Shaping a minibinder for a Chlorella dehydratase

A phenylalanine near the end of a target helix stands out at this site, surrounded by side chains from the binder's first and third helices. The target is a putative 3-hydroxybutyryl-CoA dehydratase from Chlorella desiccata, and the binder has 65 residues in three helices. Every structure and binding outcome here is computed, and nothing is measured.

Target sequence: MLRSLQLSKQLAIHIHALSSFENAMRRFDFPVQARSLTSLIPGNEFHCVRQFTAEDVETFLKITGDANLIHTNSAAAIAAGLQAPILPGIMLASLFPAIIGTNFPGAIYLSQTLKFRQPATVESWVRATVRLEKLSGSRASFATECVLLPTPTPNKDKVGTPQDESTTTVLLEGQALALLKDINL

Starting binder: DPVEELKRDLRDFLRELRREHPEALGPFVRALDERYARKAEEARRAGNDEAQYAYLSGRPVLAEA

The predicted pose of the binder on its target:
Amino acid sequence: MLRSLQLSKQLAIHIHALSSFENAMRRFDFPVQARSLTSLIPGNEFHCVRQFTAEDVETFLKITGDANLIHTNSAAAIAAGLQAPILPGIMLASLFPAIIGTNFPGAIYLSQTLKFRQPATVESWVRATVRLEKLSGSRASFATECVLLPTPTPNKDKVGTPQDESTTTVLLEGQALALLKDINL
Amino acid sequence: DPVEELKRDLRDFLRELRREHPEALGPFVRALDERYARKAEEARRAGNDEAQYAYLSGRPVLAEA
Repeated sequence: MLRSLQLSKQLAIHIHALSSFENAMRRFDFPVQARSLTSLIPGNEFHCVRQFTAEDVETFLKITGDANLIHTNSAAAIAAGLQAPILPGIMLASLFPAIIGTNFPGAIYLSQTLKFRQPATVESWVRATVRLEKLSGSRASFATECVLLPTPTPNKDKVGTPQDESTTTVLLEGQALALLKDINL
Repeated sequence: DPVEELKRDLRDFLRELRREHPEALGPFVRALDERYARKAEEARRAGNDEAQYAYLSGRPVLAEA
């Protein structure tokens, strides 16, 4: 009787907990949808999470003609004082218009200021965020920021320390101006 | 940060599970880790980096347990 009762409680805990944590993760299975201008207010944020692989970097460099070896060659990166090849800064910046164009189809990108704060190595995970600052008619001003995300499979035991969470590595920041269009979906 | 919130909630649950029902900890960790690994690979194949990151980020929390 005690073993049967303990098995029943164990099964109930499994089913409930697995379902709960599965449901919490499901929000990431679906992409963000485009939004109408009438629901948009200052402070609204839009983001993407991206990992740029060495293959992605090679493709980007082929397109742009950038031959800087710090993006592909470990010895060149080390000689420049880096630990490994780094992502092209403009490649990270390309995420801002991608977020805006995805969330506001037909948007025309007017300007972008950029400040490069820290490099990120090839294969890093990043989050790019655009936050609406002002909307005047169809003209929208966004604060733009790209941060380094924690490595999702760390080998260290510092996972979840408050210091790690409060120490955000900003890679790139700036401001964007775009002309948004009404959504006709 | 929704991923960091989920990681915190999962840590809190695992701590409570270890304290109250230690016999269930191993089976729960194995089941959820296998599910997260499958979903991360599914997300990788679909080119969904956000989903891939989220599922991969839960696995170290499970490994701590």

That phenylalanine, target Phe28, lies between a helical face running from Gln10 to Met25 and a patch around Val49, Trp125 and Pro152. Each candidate makes its swaps in the incumbent, the best binder so far, and is compared with it.

1. What do Asp49Phe and Leu56Arg do? They are predicted to be harmless, and the incumbent stays. Binder Phe49 still rests against target Arg50 and Trp125, but gives up the salt bridge to Arg50 and the hydrogen bond to the Gln51 backbone. Binder Arg56 keeps touching target Pro152 and adds a hydrogen bond to Thr153, so gains may offset losses.

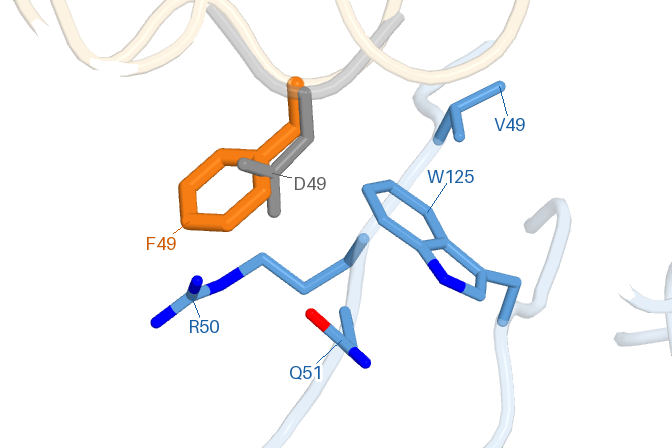
Asp49Phe, with the old side chain gray and the new one orange, beside target Arg50, Gln51 and Trp125 in blue. Here and below, any dashes link polar atoms that lie close in one sampled model; some don't hold up in repeat predictions, and the text doesn't count them.

2. How do Leu10Asn, Glu23Asn and Leu56Glu fare? This candidate is predicted to bind far more weakly and is dropped. It has no reliable placement on the target. In the incumbent, Leu10 covers target Phe21, Leu56 meets target Pro152, and the Glu23 backbone bonds to target Gln10. Making both leucines polar plausibly spoils hydrophobic packing.

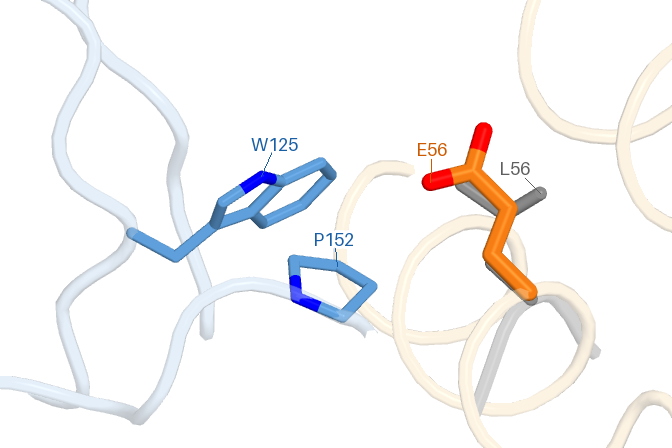
Leu56Glu beside target Trp125 and Pro152.

3. What about Asp9Ser, Arg35Lys and Tyr53Phe? Together they are predicted to be very damaging and are discarded, with the binding geometry uncertain. Phenylalanine lacks the hydroxyl with which binder Tyr53 can bond to the target's Pro150 backbone, and lysine may alter the salt bridge to target Glu22. Binder Asp9 only grazes target Phe21, but no single swap can be blamed.

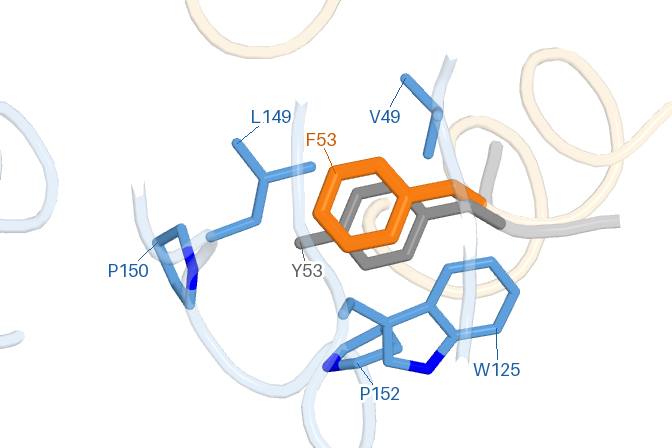
Tyr53Phe among target Val49, Trp125, Leu149, Pro150 and Pro152.

4. What follows from Tyr36Gln with Asp49Met? The pair is predicted to be harmful and is not kept. No dependable complex emerges. Glutamine removes the ring lying against target Met25, while methionine removes the charge paired with target Arg50, and either loss could matter.

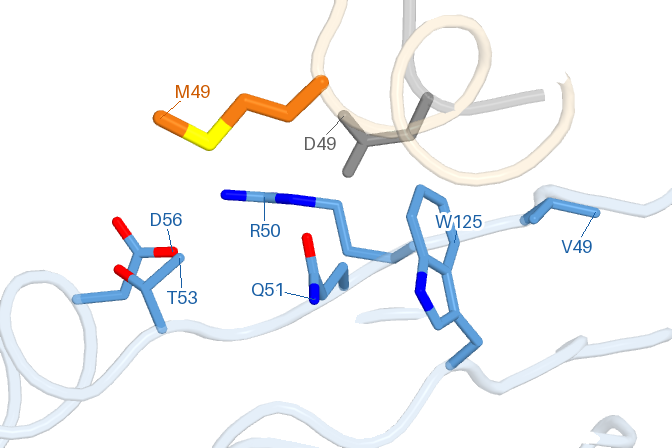
Asp49Met near target Arg50, Gln51 and Trp125.

5. Do Leu6Met and Glu64Arg change anything? They are predicted to be tolerated, without displacing the incumbent. Binder Met6 meets target Met25 as leucine does, consistent with one hydrophobic side chain standing in for another. Binder Arg64 merely brushes target Gly160, whereas the glutamate has no steady partner.

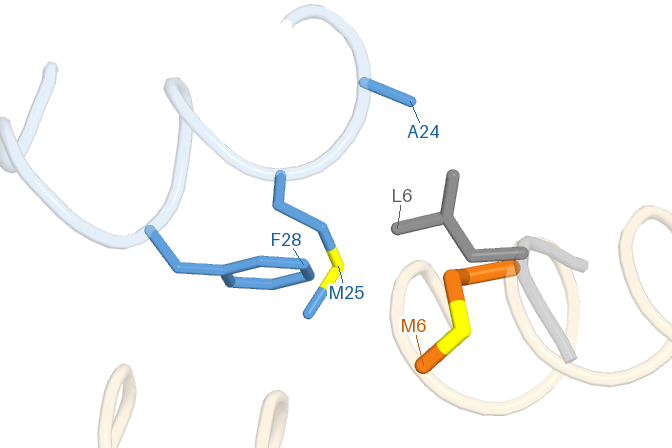
Leu6Met beside target Ala24, Met25 and Phe28.

6. What happens with Phe28Leu and Pro60Ala? The candidate is predicted to bind more tightly and becomes the incumbent. Binder Leu28 retains target Leu18 but lets go of His14, Ala17 and Phe21, while binder Ala60 still lies along target Pro152 to Pro154. The binder shifts, and its Glu20 gains a hydrogen bond to target His14. Removing a proline may steady the third helix, though the swaps are not separated here.

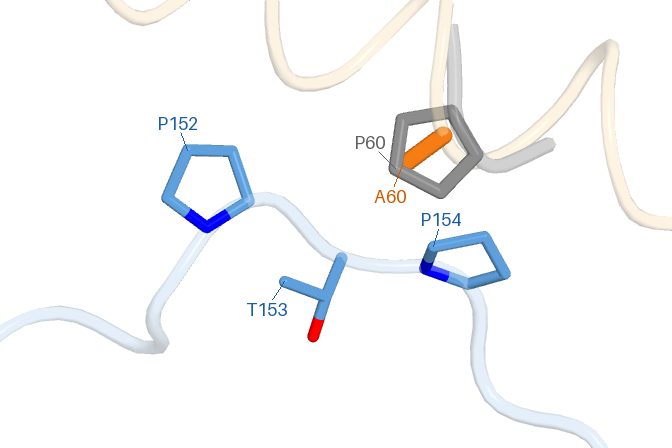
Pro60Ala against target Pro152, Thr153 and Pro154.

7. How does the first helix take Pro2Ile and Glu4Ile? Predicted binding is about the same, so neither is retained. Binder Ile2 takes over proline's contact with target Phe28. Binder Ile4 removes a negative charge near target Glu165, but the hydrogen bond from binder Glu20 to target His14 disappears, perhaps cancelling any relief.

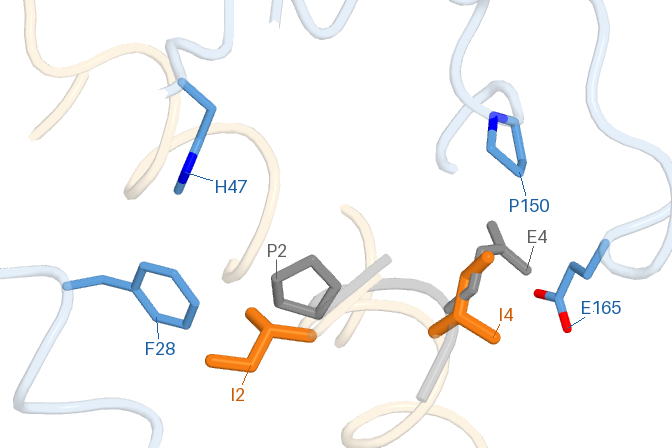
Pro2Ile and Glu4Ile with target Phe28, His47, Pro150 and Glu165.

8. What comes of Leu6Val, Phe13Trp and Arg15Glu? The set is predicted to be harmless, leaving the incumbent in place. Binder Val6 preserves contact with target Phe21, Met25 and Phe28, and position 15 stays off the interface. Binder Trp13 gains hydrogen bonding to target His14 as binder Glu20 loses it, which may be an even trade.

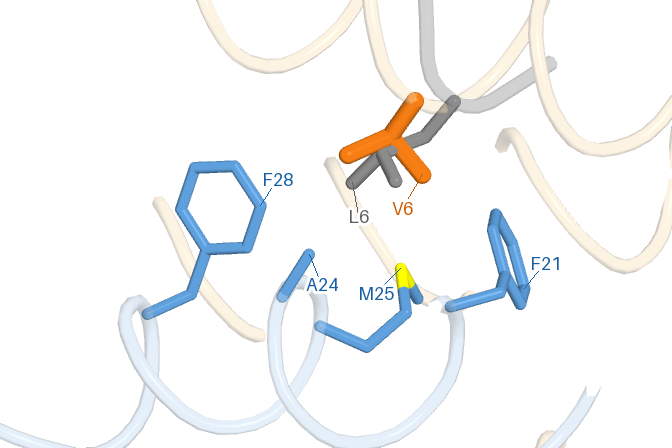
Leu6Val among target Phe21, Ala24, Met25 and Phe28.

9. What is the effect of Tyr36Glu and Tyr53Glu? They are predicted to be severely harmful and are rejected. The binder can no longer be placed with confidence. In the incumbent, Tyr36 lies against target Glu22 and Met25, and Tyr53 against target Val49, Trp125, Leu149 and Pro152. Glutamates probably suit these largely nonpolar surfaces poorly, and one could repel target Glu22.

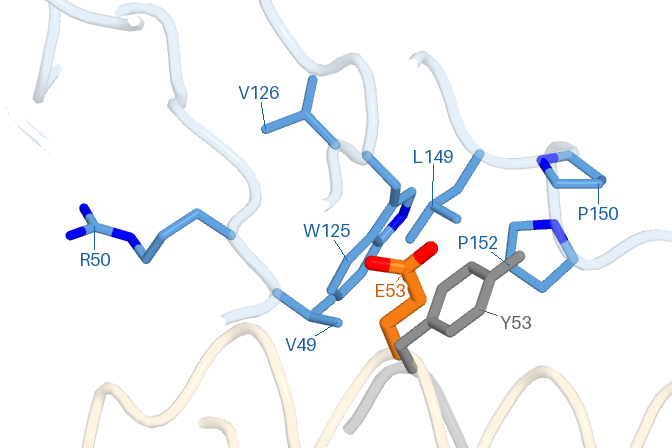
Tyr53Glu near target Val49, Trp125, Leu149 and Pro152.

10. And Glu16Val with Asn48Lys? This pairing is predicted to bind much more weakly, with no trustworthy arrangement, and is set aside. Binder Glu16 only skims target His14, whereas binder Asn48, in the loop before the third helix, hydrogen-bonds to the backbone of target Phe28. A long, charged lysine may not reproduce that bond, although valine could also unsettle the first helix.

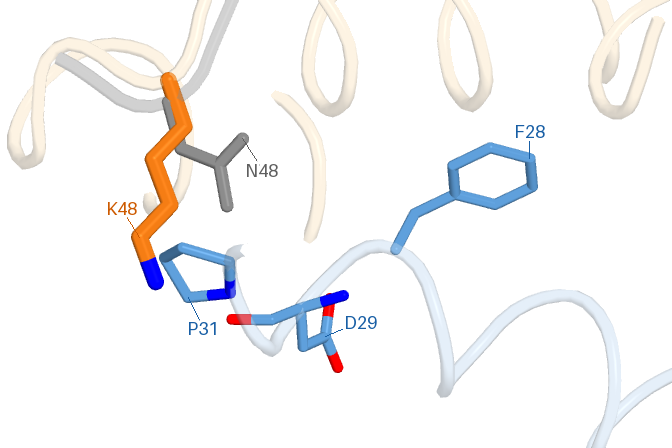
Asn48Lys near target Phe28, Asp29 and Pro31.

11. Where do His21Ser and Ala51Val lead? They are predicted to be tolerated but bring no gain, so the incumbent holds. Binder position 21 trades target His14 for a faint touch on Leu7, and position 51 moves from target Phe28 to Glu22 and Met25. The first helix also slips off target Phe28 toward Ala17, Leu18 and Phe21, where new packing may compensate.

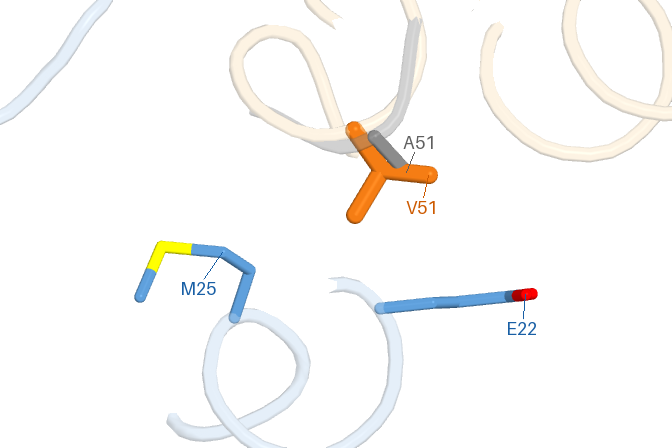
Ala51Val beside target Glu22 and Met25.

12. What do Asp49Glu and Glu64Asp bring? They are predicted to be advantageous, and both enter the incumbent. Binder Glu49 keeps the links to target Arg50 and Gln51 but leaves Trp125. Binder position 64, by now against target Pro154 and bonded to the Asn155 backbone, adds a hydrogen bond to the Lys156 backbone. The shorter acid may fit this stretch better.

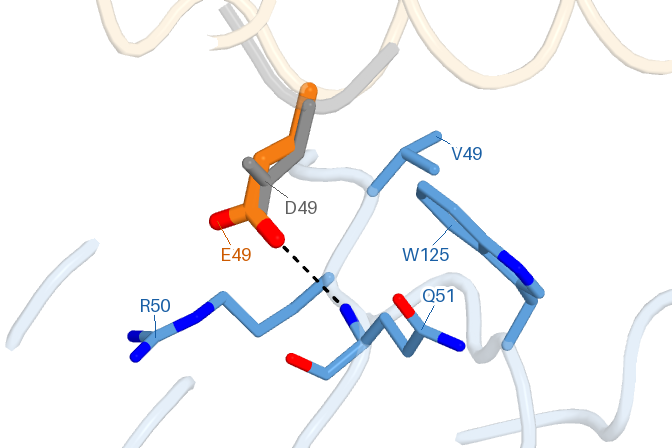
Asp49Glu beside target Arg50, Gln51 and Trp125.

13. What if Leu28Phe and Glu49Asp restore the original residues? The reversal is predicted to be harmless, though it is not adopted. Binder Phe28 reaches target Ala17 as well as Leu18, and binder Asp49 regains target Trp125. This candidate differs from the start only by Pro60Ala and Glu64Asp, suggesting that those two suffice for the gains so far.

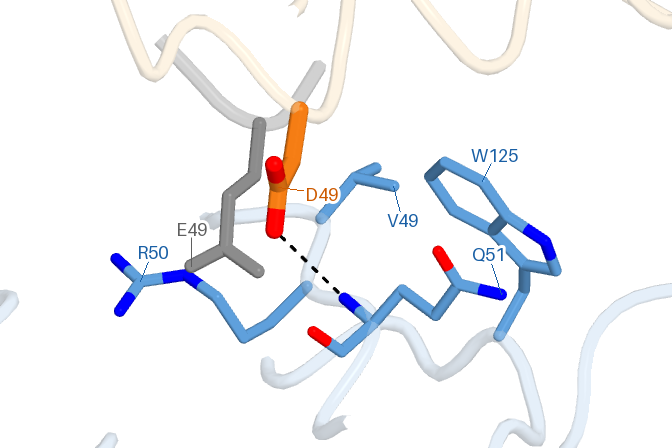
Glu49Asp beside target Arg50, Gln51 and Trp125.

14. How do Leu28Phe and Glu49Asp fare alongside Arg35His? The trio is predicted to be helpful and is carried forward. Binder Phe28 and Asp49 make the same contacts as in the previous candidate, so the comparison singles out His35, in the second helix. It rests against target Glu22 in place of arginine's salt bridge, while binder His21 gains a hydrogen bond to target Gln10. The contacts do not make clear why this trade is favored.

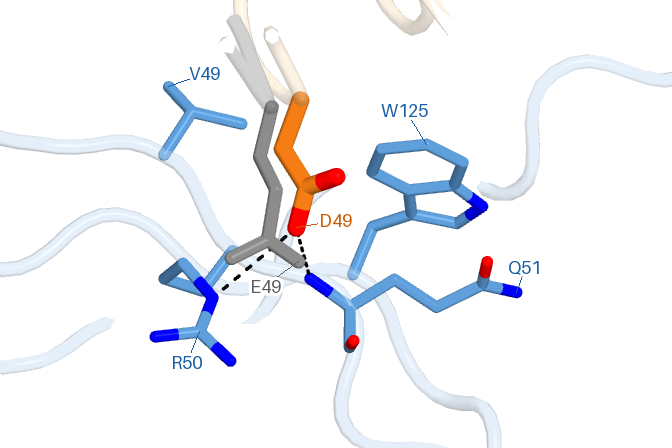
Glu49Asp with target Val49, Arg50, Gln51 and Trp125.

15. What results from Leu6Ile and Phe13Tyr? The candidate is predicted to bind more tightly and takes over as incumbent. Binder Ile6 keeps target Ala24 and exchanges Phe28 for Met25. Binder Tyr13 keeps the ring against target Ala17 and Phe21 while adding a hydrogen bond to His14, and binder Asp9 settles against target Phe21. A polar bond gained without sacrificing ring packing is a plausible reason, but either swap could contribute.

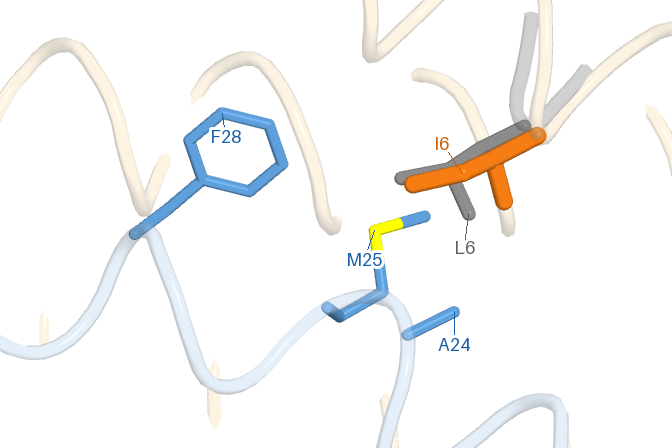
Leu6Ile beside target Ala24, Met25 and Phe28.

This last candidate is the best overall and is predicted to bind far more tightly than the start. It carries Leu6Ile, Phe13Tyr, Arg35His, Pro60Ala and Glu64Asp.

Final binder: DPVEEIKRDLRDYLRELRREHPEALGPFVRALDEHYARKAEEARRAGNDEAQYAYLSGRAVLADA

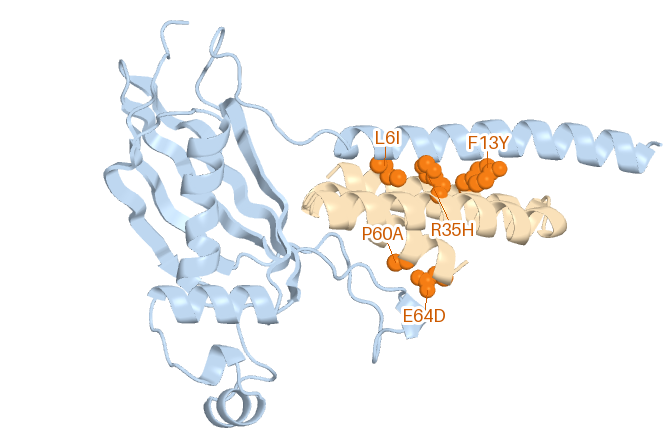
The final complex, with the target pale blue, the binder pale orange and side chains that differ from the start as orange spheres.

What, then, does this target want? Along its helical face, the predictions favor hydrophobic cover from binder Ile6, Leu10, Tyr13, Tyr36 and either phenylalanine or leucine at 28, with Tyr13 also bonding to target His14. Opposite target Glu22, they prefer histidine to arginine at 35. Compact binder residues, including Val3, Ala51 and Ala54, surround target Phe28.

On the neighboring patch, the favored design sets Tyr53 and Leu56 against target Trp125 and Pro152, Ala60 along the proline-rich loop, and Asp64 by the backbone of target Asn155 and Lys156. Binder Asn48 bonds to the target backbone, and either acid at 49 pairs with target Arg50, although that salt bridge appears dispensable in one candidate.

The predictions argue against making binder Leu10 and Leu56 polar together, or replacing Tyr36, Tyr53 or Asn48. Each warning comes from combined swaps, so the share owed to any one position remains uncertain.